# Redesigning a nanobody against a fatty-acid binding domain

The surface this nanobody covers has two neighboring parts. On one, helices and a loop expose oily leucine, isoleucine, valine and phenylalanine side chains beside a lysine and an asparagine. On the other, beta strands offer a mix of hydrophobic and polar groups. The target is a lipocalin/cytosolic fatty-acid binding domain-containing protein, and the sequence used here may be just one domain of it.

Target sequence: MVQIEGKYVCEKNENLNEFFSSIGVPFVPRKIMCNSSPSMEIKKEGEKWTITTITLFRTAVTEFKLGEEYEEDMPGGKLRCVTTMEGDNKLVTNTKAQNGTTVTRTYEFTDDQCLITYQHGETGTIGKRYFKRT

Starting nanobody: EVQLLESGGGEVQPGGSLRLSCAASGFTISTVPMHWYRQAPGKQREWVSTILKDGSTFYAESVKGRFTISRDNAKNTLYLQMSSLRAEDTAVYYCARDRTRGSYEDVWGQGTLVTVKP

Folding the sequences together gives this model.
């Protein structure tokens, strides 16, 4: 089983402007987010997962159990989320915004990397962030 | 090794102007997004302005038209020109370097106090 828990730094982004635009992120925050390199920490305590995402603007803490619905707070409102495990190296988060927009967020782990793929459920637009374990 | 040092704060009357400076060392200021934040007593730290690697600039609505972010790459220094200052602009102002790729932490200066007299 690959190591999932740990601290990660973002090293590379792909197509984030197009992805954030597709989900309605306004121009100013979109440009800042696309030029940003967030840090991420993942912990697991019993059945509870905690993903902490750190930027200059905020620290976002998300807690969940696999298969159980939870909410994420975002500047544009609340997202309804469910996260599941695929195999021993993938976390898949399905989200639904209040306006009905869906996004699939796939975390693919290796021993020293995590690739996050974001896909707009309706348009198919894909963005990516490449993280390295630190 | 990486450091940010703000200067230029002080006391000013409403309607006045100040120019804040942020001297950077240990990295090249033009290679990464740079930001100004402020924190008034008892309040959360608030984003003020950003300059991106490509030189694009962005402002919080509360300061748009009154503040200008800029940089001098030869001096490796970030600036915030503040004009038409108001009492609500009173705060400690921080410059910050966004996380570089491969770095876990942002870099912050110590801050410089701006006081706009009521």
């Amino acid at each position: 089983m690959v190591q999932i828990e740990g601290k990660y730094v973002c090293e590379k982004n792909e197509n984030l402007n197009e992805f954030f635009s597709s989900i309605g992120v306004p121009f100013v925050p979109r440009k800042i987010m696309c030029n940003s390199s967030p840090s991420m920490e993942i912990k697991k305590e019993g059945e509870k997962w905690t993903i902490t995402t750190i930027t200059l603007f905020r620290t976002a803490v998300t807690e969940f159990k696999l298969g159980e619905e939870y909410e994420e707070d975002m500047p544009g409102g609340k997202l309804r989320c469910v996260t599941t495990m695929e195999g021993d190296n993938k976390l898949v988060t399905n989200t639904k915004a209040q306006n009905g927009t869906t996004v699939t967020r796939t975390y693919e782990f290796t021993d020293d990397q995590c690739l996050i793929t974001y896909q707009h459920g309706e348009t198919g637009t894909i963005g990516k962030r490449y993280f390295k374990r630190t | 090794e990486v450091q940010l040092l703000e200067s230029g704060g002080g006391e000013v009357q409403p309607g006045g102007s100040l120019r804040l400076s942020c001297a950077a060392s240990g990295f090249t200021i033009s290679t990464v997004p740079m930001h100004w934040y402020r924190q008034a007593p008892g309040k959360q730290r608030e984003w003020v302005s950003t300059i991106l690697k490509d030189g694009s600039t962005f402002y919080a609505e509360s300061v748009k038209g009154r503040f200008t972010i800029s940089r001098d790459n030869a001096k490796n220094t970030l600036y915030l020109q503040m004009s038409s200052l108001r009492a609500e602009d009173t705060a400690v102002y921080y410059c910050a370097r966004d996380r570089t790729r491969g770095s876990y932490e942002d870099v912050w200066g110590q801050g410089t106090l701006v006081t706009v007299k009521p």

Every structure and binding effect described here is computed, and none is measured. Residues are numbered sequentially along each chain, not by an antibody scheme, and CDR1 to CDR3 are the nanobody's variable loops. Each step makes one substitution in the parent, meaning the best design so far.

Step 1. G to P at position 102 replaces a CDR3 glycine that only grazes the target's V9. The variant comes out behind in the prediction, and the parent stays. No reliable bound arrangement emerges, so there are no new contacts to read. Proline's ring may restrict a backbone that needs glycine's freedom.

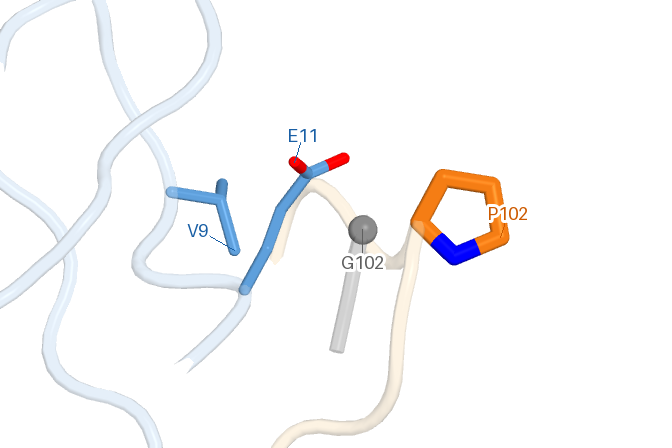
G to P at position 102, with the old residue in gray, the new one in orange and the target's V9 and E11 in blue. The close-ups each come from a single predicted structure, whose polar contacts are dashed; the text counts only contacts that most of the models share.

Step 2. R to D at position 97 reverses the charge of a CDR3 residue in faint contact with the target's L56. The predicted effect is negative, and the substitution is dropped. The variant cannot be placed with confidence. So slight a contact hardly explains this, though the arginine may help shape its own loop.

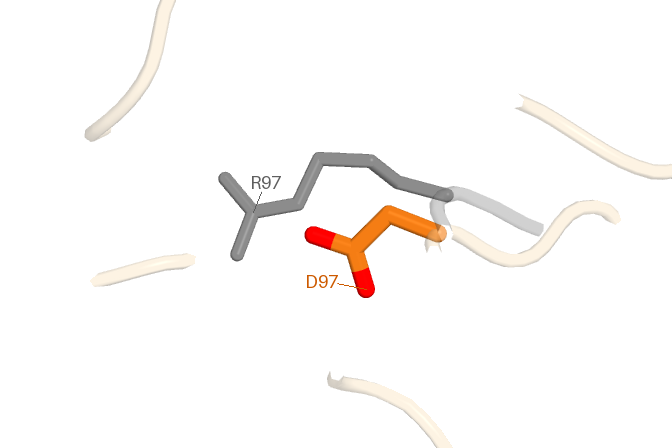
R to D at position 97, with no target residue near enough to draw.

Step 3. T to P at position 100 alters a CDR3 residue with no consistent target contact. The modelled interaction gets stronger, and this variant becomes the parent. The proline only brushes the target's S37, so the gain more likely comes from stiffening the loop in a useful shape.

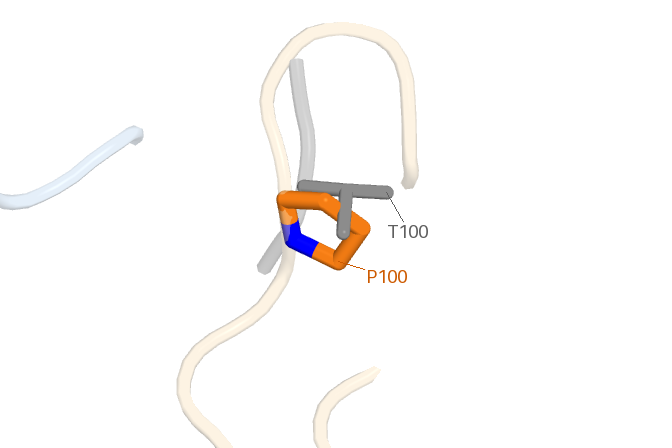
T to P at position 100, with no target residue within drawing range.

Step 4. D to V at position 106 removes a CDR3 charge that rests against the target's L56. This is predicted to be very harmful and is discarded. The nanobody is left without a dependable placement. Valine might seem a natural partner for leucine, but the aspartate's polar end may be supporting the loop or facing water.

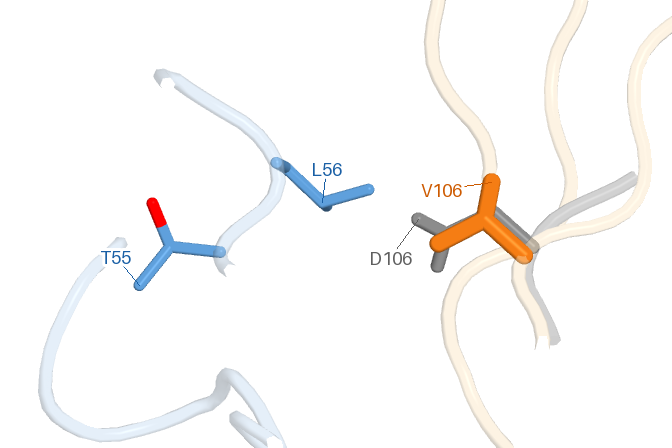
D to V at position 106, beside the target's T55 and L56.

Step 5. D to L at position 98 changes a CDR3 residue that lightly touches the target's N35, S36, S37 and L56. The variant falls far behind in the prediction, so the aspartate stays. How the variant would sit is unclear. A larger, oily side chain probably suits this mostly polar spot poorly.

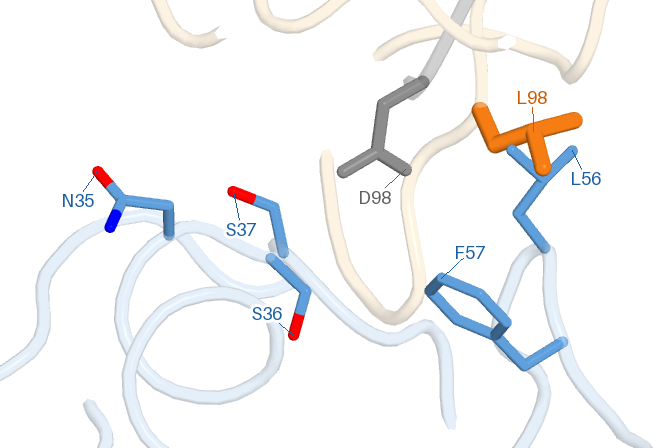
D to L at position 98, overlaid on the parent's pose near the target's N35, S36, S37, L56 and F57.

Step 6. F to L at position 58 replaces a CDR2 ring lying on the target's helical residues F27, V28 and K31. The predicted effect is positive, and the leucine is carried forward. It sits against the target's K31 and I32, while the nanobody's Y104 loses contact with the target's I54. A smaller, more flexible hydrophobic group may follow the helix surface better than a flat ring.

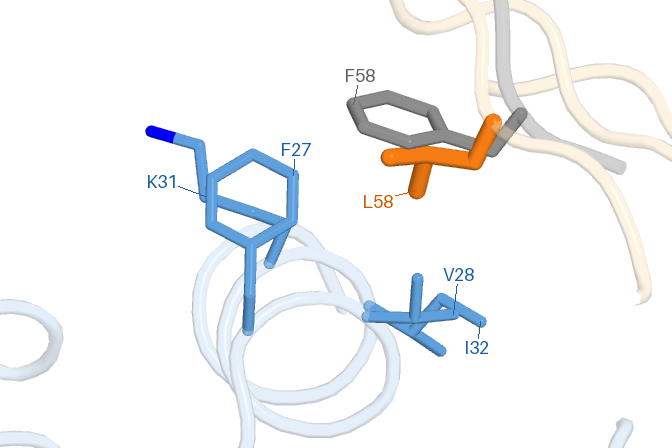
F to L at position 58, among the target's F27, V28, K31 and I32.

Step 7. L to V at position 52 shortens a CDR2 side chain that leans on the target's N35. The modelled interaction gets much weaker, and the parent is retained. No trustworthy complex results. Valine branches closer to the backbone and may lack the reach and shape to meet the asparagine.

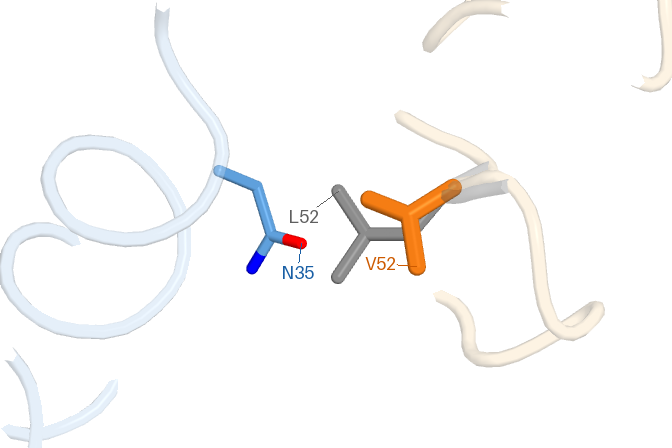
L to V at position 52, superimposed on the parent's pose beside the target's N35.

Step 8. R to M at position 99 changes a CDR3 residue that lies against the target's S37, I54 and T55 and hydrogen bonds to S39 and the backbone of I54. The predicted effect is strongly negative, so arginine remains. The variant has no well-defined position on the target. Methionine keeps much of the length but cannot donate those hydrogen bonds, which is the likely problem.

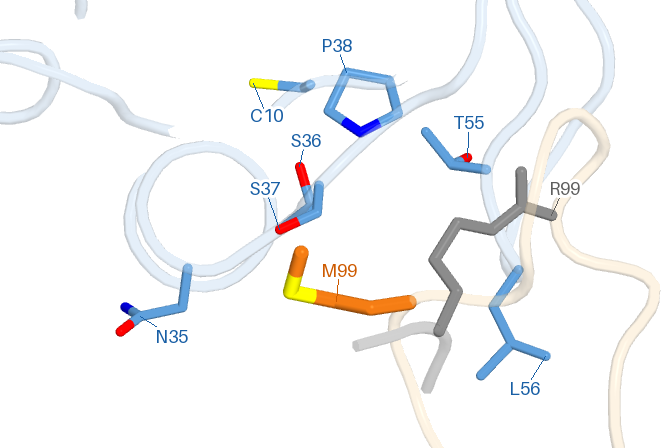
R to M at position 99, laid onto the parent's pose with target residues including S37, P38, T55 and L56.

Step 9. A to W at position 96 enlarges a residue at the base of CDR3 that touches the target's L56. The variant comes out far behind in the prediction and is set aside. Its placement is uncertain. The nanobody's H35, Y37 and W108 also gather around that leucine, probably leaving no room for another large ring.

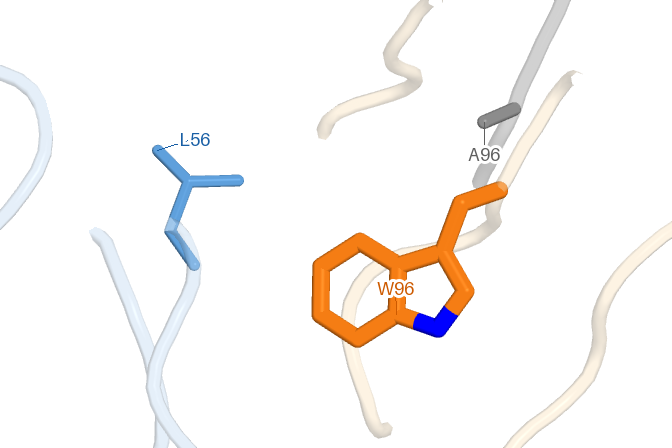
A to W at position 96, next to the target's L56.

Step 10. G to P at position 102 returns, now in a parent whose glycine makes a backbone-to-backbone hydrogen bond with the target's C10. It is predicted to be very harmful, and glycine is kept. No convincing bound structure appears. Proline lacks a backbone NH and restricts backbone angles, and either could spoil the pairing with the strand.

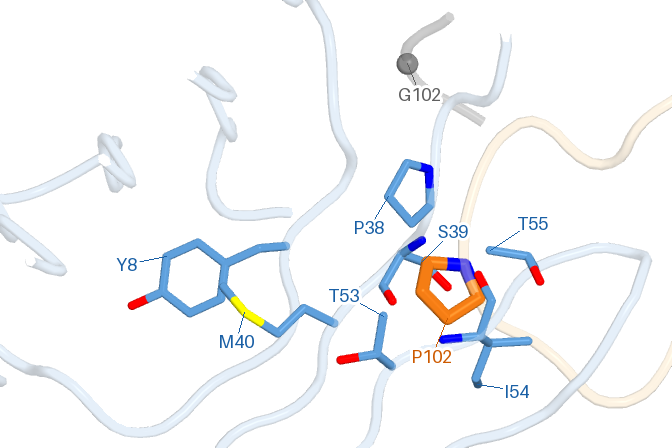
G to P at position 102, overlaid on the parent's pose with target residues including Y8, P38, S39 and I54.

Step 11. R to T at position 101 swaps a CDR3 residue that rests on the target's E11. The variant comes out ahead in the prediction and takes over as parent. Threonine touches the same glutamate, so an opposite charge appears unnecessary here. The contacts do not explain the gain, although a short side chain may be easier to hold in place.

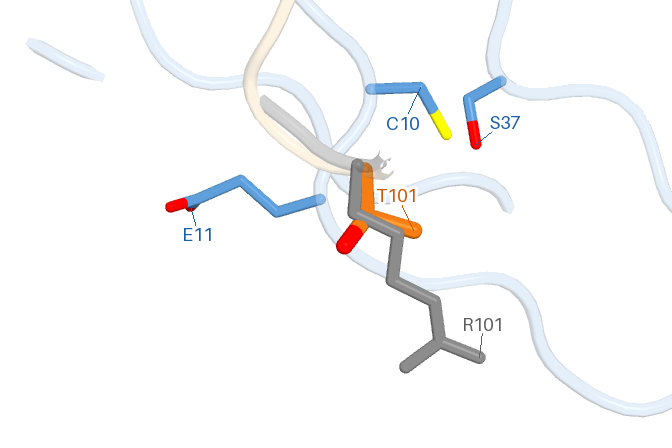
R to T at position 101, with the target's C10, E11 and S37.

Step 12. Y to R at position 59 changes a CDR2 residue that just reaches the target's V28. This is predicted to be harmless but brings no clear gain, so the parent stays. The arginine finds no lasting partner on the target, and the nanobody's Y104 loses contact with the target's S39. Position 59 seems peripheral to the interface.

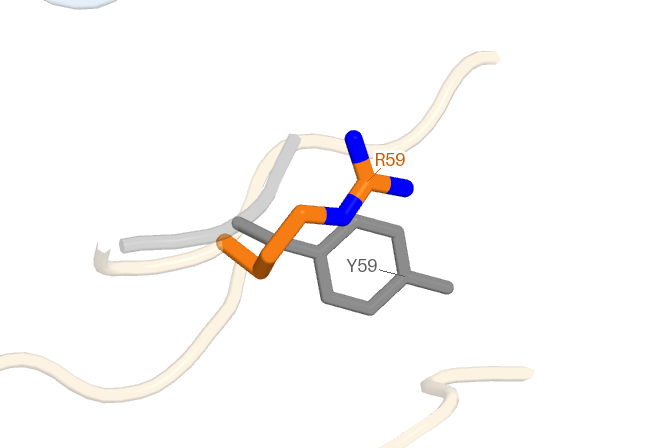
Y to R at position 59, with no target residue close enough to show.

Step 13. Y to N at position 104 replaces a CDR3 ring that contacts the target's V9, S39 and T134. The substitution is predicted to be helpful and joins the parent. Asparagine keeps only the V9 contact, so added packing cannot be the reason. A small polar residue may simply be easier to accommodate against these strands.

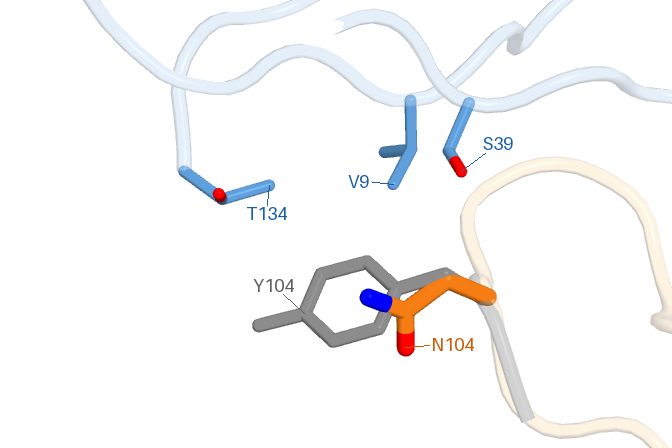
Y to N at position 104, near the target's V9, S39 and T134.

Step 14. L to F at position 52 puts a ring where the nanobody's leucine meets the target's N35. The modelled interaction gets weaker, and leucine stays. Phenylalanine touches both K31 and N35 on the target. The nanobody's S56 also gains a hydrogen bond to K31, and its L58 reaches the target's V28. These added contacts do not account for the loss, but together with the valine result they suggest that leucine's particular shape matters.

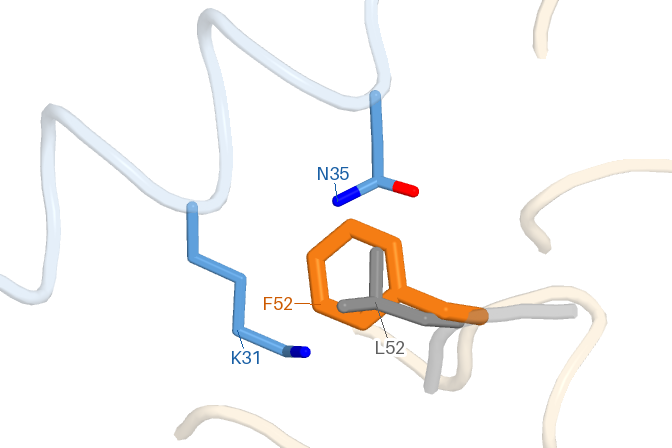
L to F at position 52, beside the target's K31 and N35.

Step 15. R to L at position 99 replaces the arginine that touches the target's S37, I54 and T55 and hydrogen bonds to S39 and the I54 backbone. The predicted effect is sharply negative, leaving the parent unchanged. The variant cannot be reliably positioned. As with methionine, hydrophobic bulk apparently cannot stand in for arginine's polar tip.

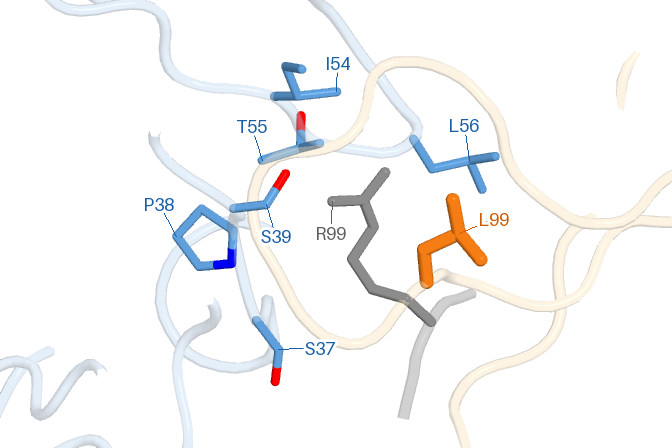
R to L at position 99, superimposed on the parent's pose with the target's S37, P38, S39, I54, T55 and L56.

Step 16. G to S at position 102 adds a small side chain where the nanobody's backbone bonds to that of the target's C10. The modelled interaction gets far weaker, and the variant is dropped. Serine makes no stable contact with the target. It retains a backbone NH, so the difficulty it shares with proline is more likely a need for glycine's tiny size or unusual backbone angles.

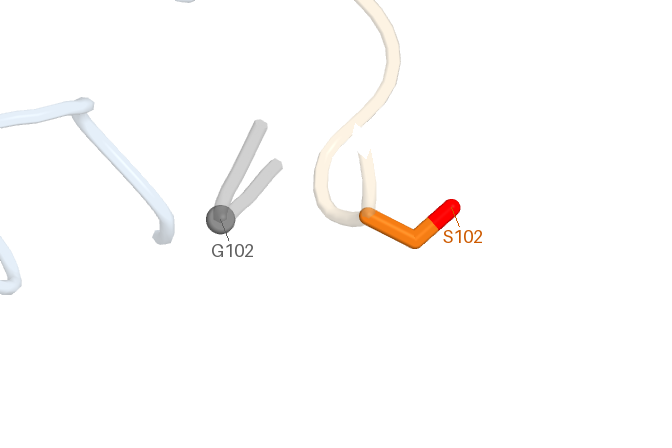
G to S at position 102, with the parent laid onto the variant's pose and no target residue near enough to draw.

Step 17. D to T at position 106 exchanges the CDR3 aspartate lying against the target's L56. The variant comes out behind in the prediction and is not kept. Threonine still touches L56, but the nanobody's R99 loses contact with the target's T55. Threonine costs less than valine did in an earlier parent, which suggests that polarity helps here and that aspartate supports the loop best.

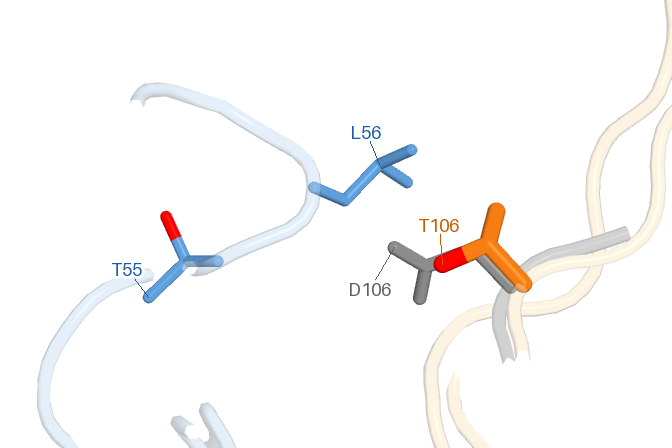
D to T at position 106, alongside the target's T55 and L56.

The best design is the one from step 13, which comes out far ahead of the start in the prediction and has a confidently modelled interface. It carries F to L at position 58, T to P at position 100, R to T at position 101 and Y to N at position 104.

Final nanobody: EVQLLESGGGEVQPGGSLRLSCAASGFTISTVPMHWYRQAPGKQREWVSTILKDGSTLYAESVKGRFTISRDNAKNTLYLQMSSLRAEDTAVYYCARDRPTGSNEDVWGQGTLVTVKP

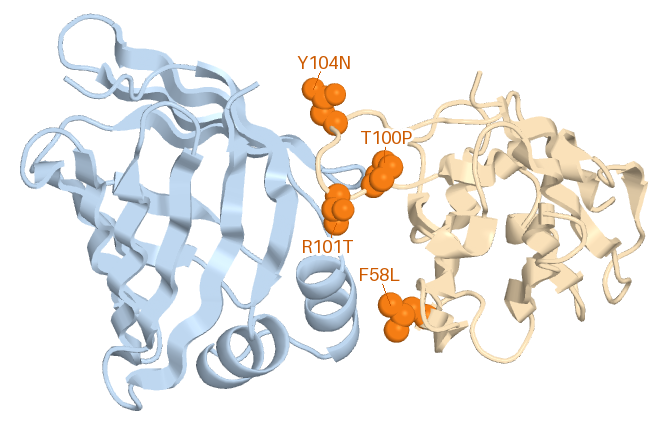
The whole final complex, with the target in pale blue, the nanobody in pale orange and the side chains that differ from the start as orange spheres.

For this target, the predictions favor a binder that wraps the exposed loop residues L56 and F57. The nanobody's H35 and Y37 touch both, its W108 touches L56, and its W47 spans F57 and the helical V28 and I32, although none of these positions is varied here. Along the helix, leucine is the preferred residue of those tried at binder positions 52 and 58, meeting the target's N35, F27 and K31 in the final model.

In CDR3, the predictions favor arginine at 99, to hydrogen bond with the target's S39 and I54 backbone, and glycine at 102, to pair with the backbone of the target's C10. Around them, they prefer proline at 100 and compact polar residues at 101 and 104. They argue against bulk at 96, charge reversal at 97, hydrophobic replacements at 98, 99 or 106, and even a side chain as small as serine's at 102. At 106, aspartate is also favored over neutral threonine, despite its oily neighbor on the target.